# Minibinder substitutions against corrinoid adenosyltransferase

The target is a bacterial corrinoid adenosyltransferase.

Target sequence: MRISKVTTKSGDKGNTSLGNGERVSKSHLLINLLGDIDELNSQLGSAISSCKSELISSELQSIQQDLFNLGGEISIINSGTILINNDKVEFLEERIDELNQTLKPLKEFIMPGGDEFCSRVHLARAVCRRAERSCVAILDLVKEKNIWLPYLNRLSDYLFVLARYVSSQRGSEEILWKR

Starting binder: GSGDDEDEDEELERDLEDFIRRIREIFLKHPAPGSDDPNSVDFSDPDFRADIRQLIRDQPRLSIINRWTERLVGLN

Structure prediction before any mutation:
Amino acid sequence: MRISKVTTKSGDKGNTSLGNGERVSKSHLLINLLGDIDELNSQLGSAISSCKSELISSELQSIQQDLFNLGGEISIINSGTILINNDKVEFLEERIDELNQTLKPLKEFIMPGGDEFCSRVHLARAVCRRAERSCVAILDLVKEKNIWLPYLNRLSDYLFVLARYVSSQRGSEEILWKR
Amino acid sequence: GSGDDEDEDEELERDLEDFIRRIREIFLKHPAPGSDDPNSVDFSDPDFRADIRQLIRDQPRLSIINRWTERLVGLN
């Protein structure tokens, strides 16, 4: 590098050290968070387009509405308006528990390959995890209590469990169709 | 140079601080009728929507934030 660093910099020294990363403007990180949420919502839309279950599609569409309200609340930061409440975090927690009840312990059985829906859900989860990191970085800008980080954290867990659940149900559906 | 990125970050920071201040002022200016909560706003109020449109025009560097705000208040 210049400075690679893992630390540094005194300043600025070319420049993507952990120290430099910590000096990135929080305004830029807020904009990145909103972009990540917009991309996440689009990835859910993409997953829905390949989804064979009306119940799961409807649930993901409800989550898209929650993400719309989440991004909206973030975009009007410090307005004092609350658009997404803790009941949405609780909903995700309940669905994670319900879906997990049907899953075996994770033992390396199911590769999420060959299934368009599950692949798209995994992509959405990756974006959700990036949004979570962006959210951590901007929490100092927010004066009011909010549930933004808890929501994104729980959504990431939900998407993981959903992909496993759908993959397990796909095996059952294939058996029925072979009759 | 090392000043390039810092100059752009400082401008974006000023734009964002201006946006944050103005969005708060707009919400306080337009309380929902019959509400004691100063943070309650009727998003369909034409004067509120006009103020939001002006804020968005004034902040061209905040296009992602503006898009979310437009979607939230129904200005599309």
């Amino acid at each position: 590098m210049r400075i690679s660093k893992v630390t540094t910099k005194s300043g600025d020294k070319g420049n993507t050290s952990l120290g430099n990363g910590e000096r990135v403007s929080k305004s830029h990180l807020l904009i990145n968070l909103l972009g990540d949420i917009d991309e996440l919502n689009s990835q859910l839309g993409s997953a829905i387009s390949s989804c064979k279950s009306e119940l799961i599609s409807s649930e993901l569409q409800s989550i898209q509405q929650d993400l719309f309200n989440l991004g909206g609340e973030i975009s009007i930061i410090n307005s004092g308006t609350i658009l997404i409440n803790n009941d949405k975090v609780e909903f995700l927690e309940e669905r994670i528990d319900e879906l997990n009840q049907t899953l075996k312990p994770l033992k390396e059985f199911i590769m999420p390959g060959g299934d368009e829906f599950c692949s798209r859900v995994h992509l959405a989860r990756a974006v959700c995890r990036r949004a979570e990191r962006s959210c951590v970085a901007i929490l100092d800008l927010v004066k009011e209590k909010n549930i933004w980080l808890p929501y994104l954290n729980r959504l990431s867990d939900y998407l993981f469990v959903l992909a496993r659940y759908v993959s397990s149900q796909r095996g059952s559906e294939e058996i029925l169709w072979k009759r | 140079g090392s000043g390039d990125d810092e100059d752009e970050d400082e401008e974006l920071e000023r734009d964002l601080e201006d946006f944050i201040r103005r969005i708060r002022e707009i919400f306080l200016k337009h309380p929902a009728p019959g509400s004691d909560d100063p943070n309650s706003v009727d998003f369909s109020d034409p004067d509120f929507r006009a103020d939001i449109r002006q804020l968005i025009r004034d902040q061209p560097r905040l296009s992602i934030i503006n898009r979310w705000t437009e979607r939230l208040v129904g200005l599309n």

Nothing here has been measured: all structures and effects on binding are computed predictions.

## E13D

Binder E13 sits in helix 1, with unknown contacts because the starting design cannot be placed reliably on the target. By the model's reckoning, the E13D variant is a much stronger binder than the start, and it becomes the current lead.

D13 rests against target S25 and hydrogen-bonds to S25, S27 and the backbone of K26 and S27. Aspartate keeps the charge on a shorter side chain, which probably holds the carboxylate at a suitable distance from these donors.

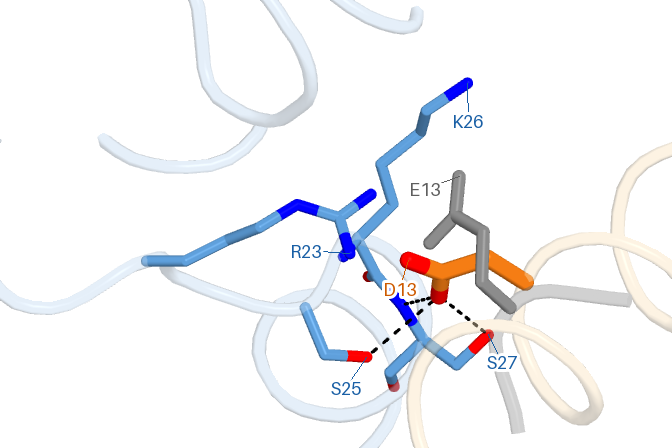
E13D, with the old side chain in gray, the new one in orange and target R23, S25, K26 and S27 in blue. The close-ups each come from a single predicted structure, whose polar contacts are dashed; some don't hold up in repeat predictions, and the text doesn't count them.

## I23D

I23, in binder helix 1, packs against target I76. Predicted affinity following I23D turns out far lower, and the substitution is dropped.

The binder no longer has a dependable placement. A carboxylate is costly to bury against an isoleucine, which likely explains the loss.

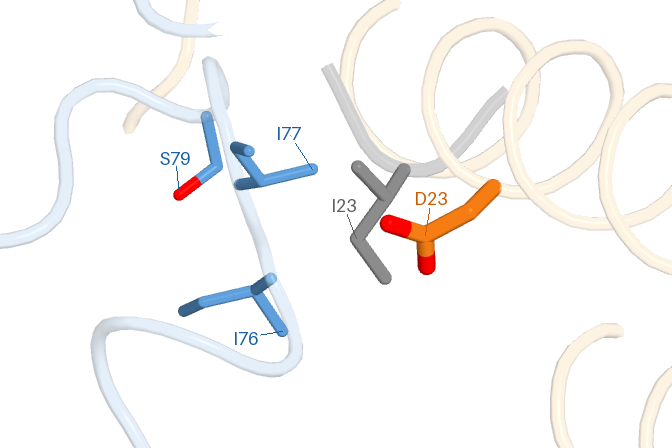
I23D beside target I76, I77 and S79.

## P33D+T69V

Binder loop residue P33 has no lasting target contact, while T69 in helix 3 grazes target S75 and I76. If we introduce P33D+T69V, what we see is much tighter predicted binding, and both substitutions join the current lead.

D33 stays off the target, but V69 packs against target S75. Binder I23 gains contact with target S79, R24 moves its hydrogen bond from the target backbone at S79 to N78, and N39 trades a backbone hydrogen bond to target T81 for packing. Replacing threonine's hydroxyl with a methyl may seat helix 3 better, though neither substitution is tested alone.

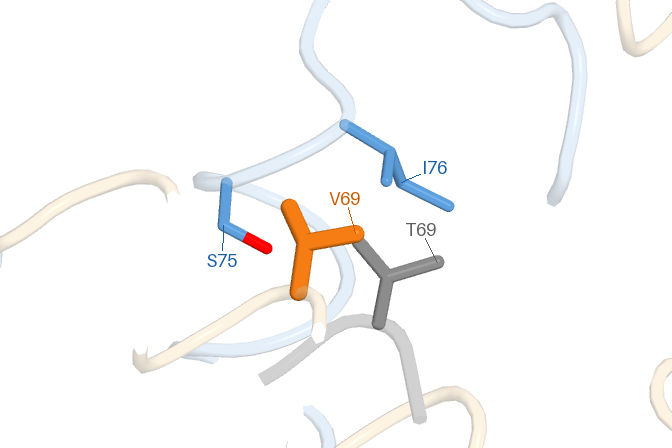
T69V with target S75 and I76.

## D5N+L12F

In binder helix 1, D5 has no regular partner, while L12 packs against target S27 and H28 and hydrogen-bonds to S27 through its backbone. Against the target, D5N+L12F makes for a worse predicted binder and is not kept.

N5 remains free of the target. F12 retains the hydrogen bond and the H28 contact but stops packing against S27, while binder D13 adds packing against target K26. The ring may fit less well than leucine, although D5N could contribute.

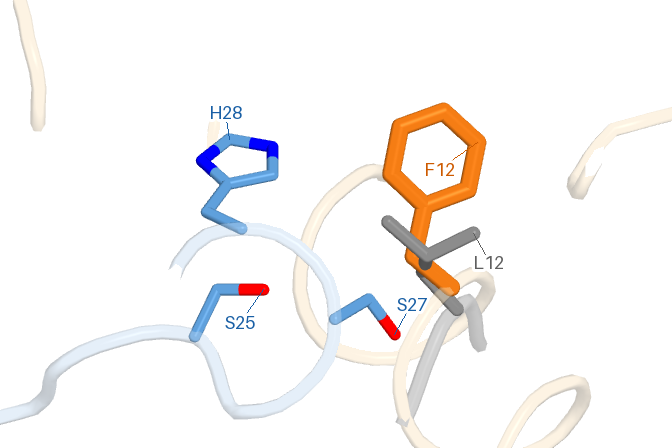
L12F near target S25, S27 and H28.

## W68F+L72M

In binder helix 3, W68 lies against target L34, I37, D38, F68, G71, G72 and S75, and L72 meets target G72, I76 and L83. Introducing W68F+L72M is expected to lower binding sharply, so the current lead stands.

The new phenylalanine no longer reaches target F68, G72 or S75, whereas M72 keeps leucine's partners. Binder E17 gains a salt bridge to target K26, but packing against target S79 and L30 thins. The smaller ring plausibly underfills a broad site, though this pair does not separate its effect from methionine's.

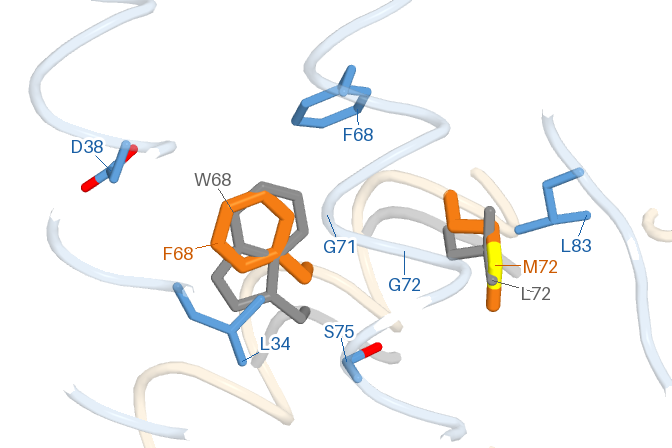
W68F+L72M among target L34, D38, F68, G71, G72, S75 and L83.

## L16W

The binder is altered by L16W, at a helix 1 position touching target K26, S27 and L30. Its modelled grip is thereby loosened, and leucine stays.

W16 touches the same residues, and binder I20 and R24 gain contacts with target N78. However, binder L12 loses its hydrogen bond to target S27, and R24 its salt bridge to target E144. The extra bulk may shift the helix enough to break these polar links.

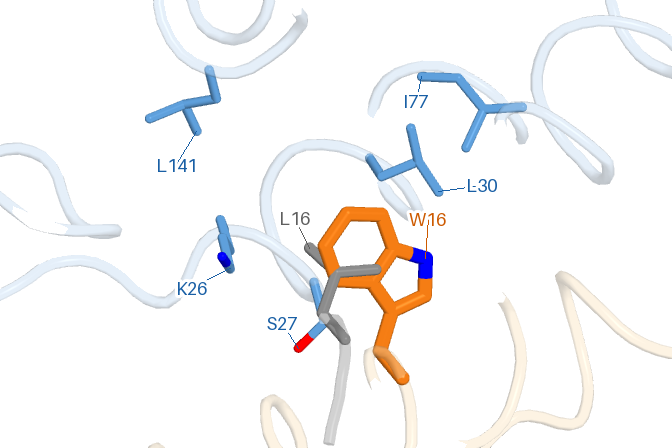
L16W with target K26, S27, L30, I77 and L141.

## D4W+R71Y

Binder D4, early in helix 1, has no persistent contact; R71 in helix 3 forms a salt bridge with target D38 and leans on target F68. By the model's reckoning, the D4W+R71Y variant is a far weaker binder than the current lead, and it is set aside.

W4 finds no partner. Y71 still meets target F68, but the salt bridge is gone, and binder W68 loses touch with target G72. Removing the positive charge opposite D38 is the likeliest cause, though D4W cannot be excluded.

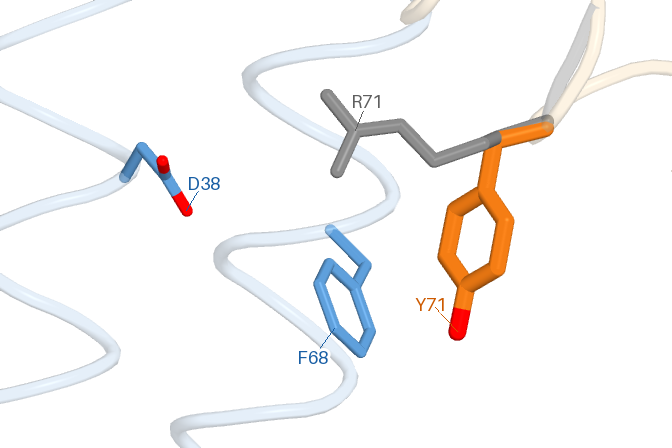
R71Y beside target D38 and F68.

## S2Y

S2, near the binder's N-terminus, makes no sustained target contact. Computed affinity following S2Y turns out essentially unchanged, and the substitution is not carried forward.

Y2 also fails to engage the target, which probably explains the tolerance. Binder D13 adds packing against target K26 without evident benefit.

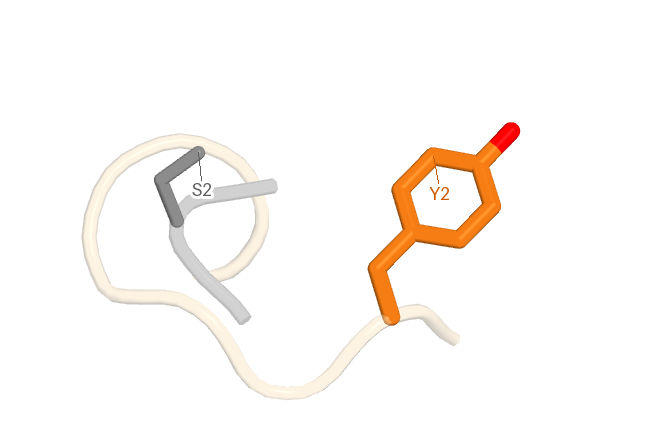
S2Y, with the old binder laid onto the new pose and no target residue near enough to draw.

## D5S

Binder D5 in helix 1 has no stable partner on the target. If we introduce D5S, what we see is roughly steady predicted binding, and the current lead is retained.

S5 gains no partner either, suggesting that this side chain matters little. Binder R24 shifts its hydrogen bond from the target backbone at N78 to S79 and packs there, apparently an even trade.

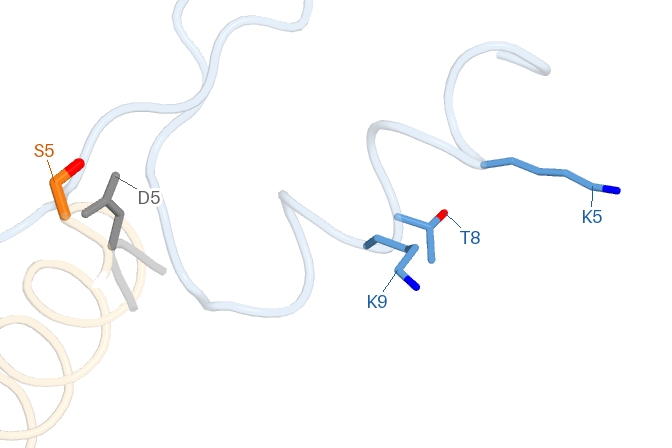
D5S with target K5, T8 and K9.

## D4W+L12W

In binder helix 1, D4 is unengaged, while L12 touches target S27 and H28 and bonds to S27 through its backbone. Against the target, D4W+L12W makes for a worse binder in the model, and neither substitution is kept.

W4 now reaches target H28. W12 packs against target S27 and I31 but gives up H28 and the hydrogen bond. Together with L12F, this suggests that aromatic rings suit position 12 poorly, although each comes with a second substitution.

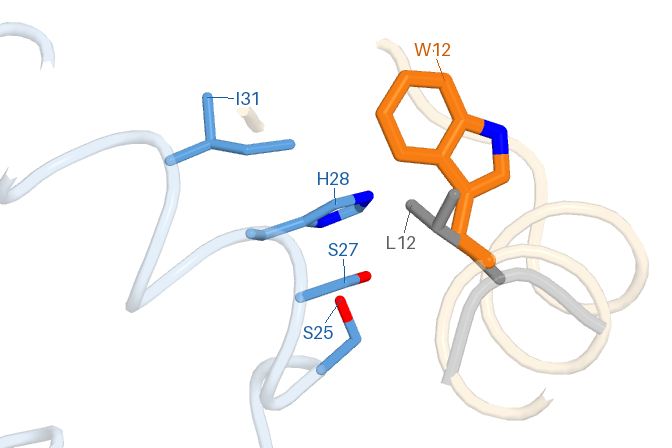
L12W among target S25, S27, H28 and I31.

## N39W+L72G

Binder loop residue N39 rests on target T81, and L72 in helix 3 on target G72, I76 and L83. Introducing N39W+L72G is predicted to lower binding greatly, and the pair is discarded.

No reliable bound arrangement emerges. Glycine removes a hydrophobic side chain and may destabilize the helix, while tryptophan may crowd the loop; either could be responsible.

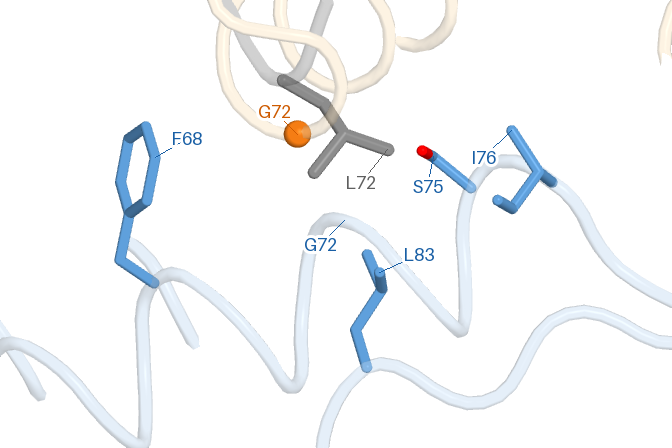
L72G with target F68, G72, S75, I76 and L83.

## L72M

The binder is altered by L72M alone, replacing the leucine that meets target G72, I76 and L83. Its predicted grip is thereby greatly loosened, so L72 remains.

M72 keeps those partners, yet binder W68 loses target G72 and binder I23 loses target S79. The longer, more flexible methionine may support the surrounding packing less well than branched leucine. L72M could therefore account for the W68F+L72M result, leaving the cost of W68F uncertain.

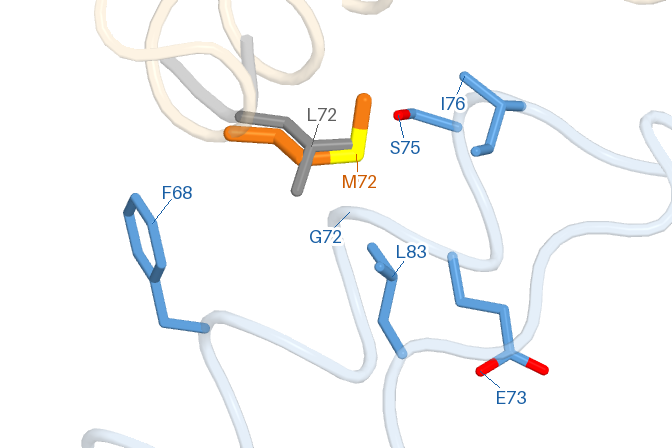
L72M among target F68, G72, E73, S75, I76 and L83.

## F19R

F19, in binder helix 1, only brushes target S75. By the model's reckoning, the F19R variant is a stronger binder than the current lead and replaces it.

R19 makes no lasting target contact, and binder R24 loses its hydrogen bond to the backbone of target N78. The contacts do not explain the gain; arginine may simply suit a partly exposed position better than phenylalanine.

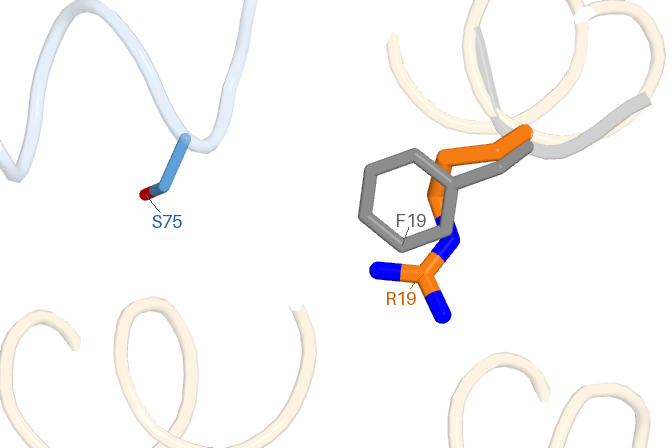
F19R near target S75.

## S2E

Binder S2, at the start of helix 1, has no consistent hold on the target. Predicted affinity following S2E turns out about the same, and serine is kept.

E2 forms no stable contact. As with tyrosine, the position seems to contribute little.

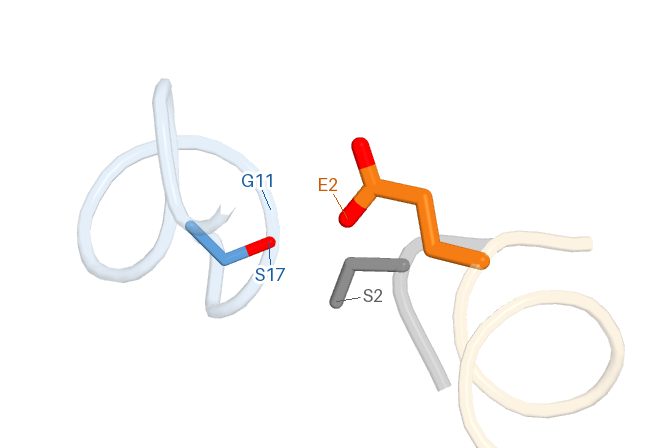
S2E with target G11 and S17.

## F27Q+L62H

F27 in binder helix 1 packs against target I76, S79 and T81, while binder loop residue L62 has no regular contact. If we introduce F27Q+L62H, what we see is looser modelled binding, so the current lead is unchanged.

Q27 keeps target S79 and hydrogen-bonds to T81 but loses I76; H62 just skims target S27. Binder L12, I20 and I23 also lose some packing. The new hydrogen bond probably does not repay the lost hydrophobic contact, though L62H may share responsibility.

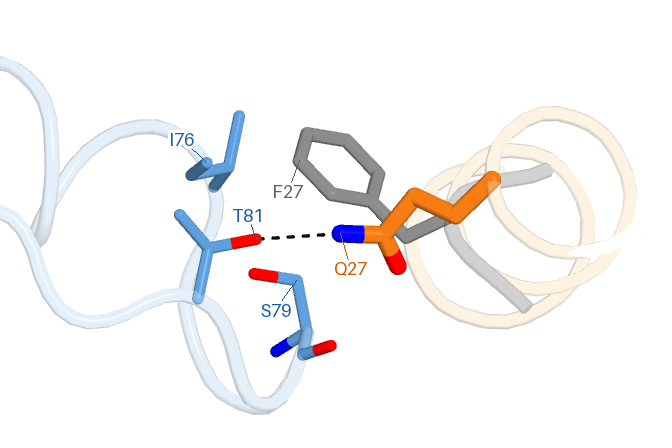
F27Q beside target I76, S79 and T81.

## E13D+F19R+P33D+T69V

The best design overall carries E13D+F19R+P33D+T69V. It is predicted to bind far better than the start, with a confidently modelled interface.

Final binder: GSGDDEDEDEELDRDLEDRIRRIREIFLKHPADGSDDPNSVDFSDPDFRADIRQLIRDQPRLSIINRWVERLVGLN

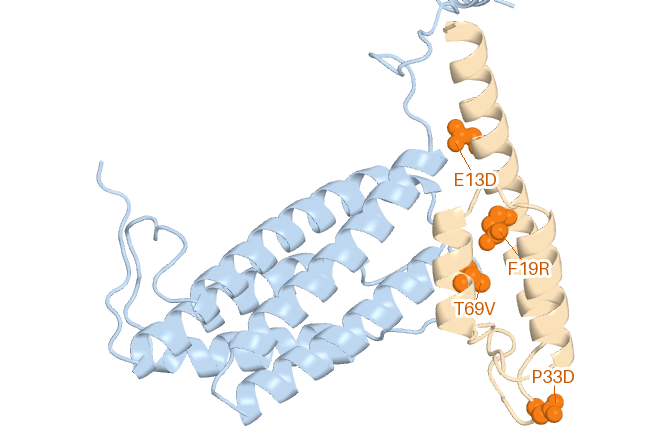
The final complex, with the target in pale blue, the binder in pale orange and the side chains changed by E13D+F19R+P33D+T69V as orange spheres.

On binder helix 1, the predictions favor aspartate at 13 to hydrogen-bond with target S25 through S27, supported by leucines at 12 and 16. Hydrophobic I20, I23 and F27 cover the target loop from I76 to T81, while binder D9 bonds to target H28 and R24 pairs with target E144. Arginine is preferred to phenylalanine at 19.

On helix 3, the favored arrangement has W68 spanning the target surface around L34 and G71, positive R71 opposite target D38, and L72 against target G72, I76 and L83. Binder I64, I65 and loop residue F43 add hydrophobic packing, and V69 is supported only together with D33.

The clearest things to avoid are aspartate at binder position 23 and methionine at 72, followed by tryptophan at 16. Paired substitutions also caution against aromatics at 12, glutamine at 27, losing the charge at 71 and glycine at 72. The single substitutions at 2 and 5 make little predicted difference.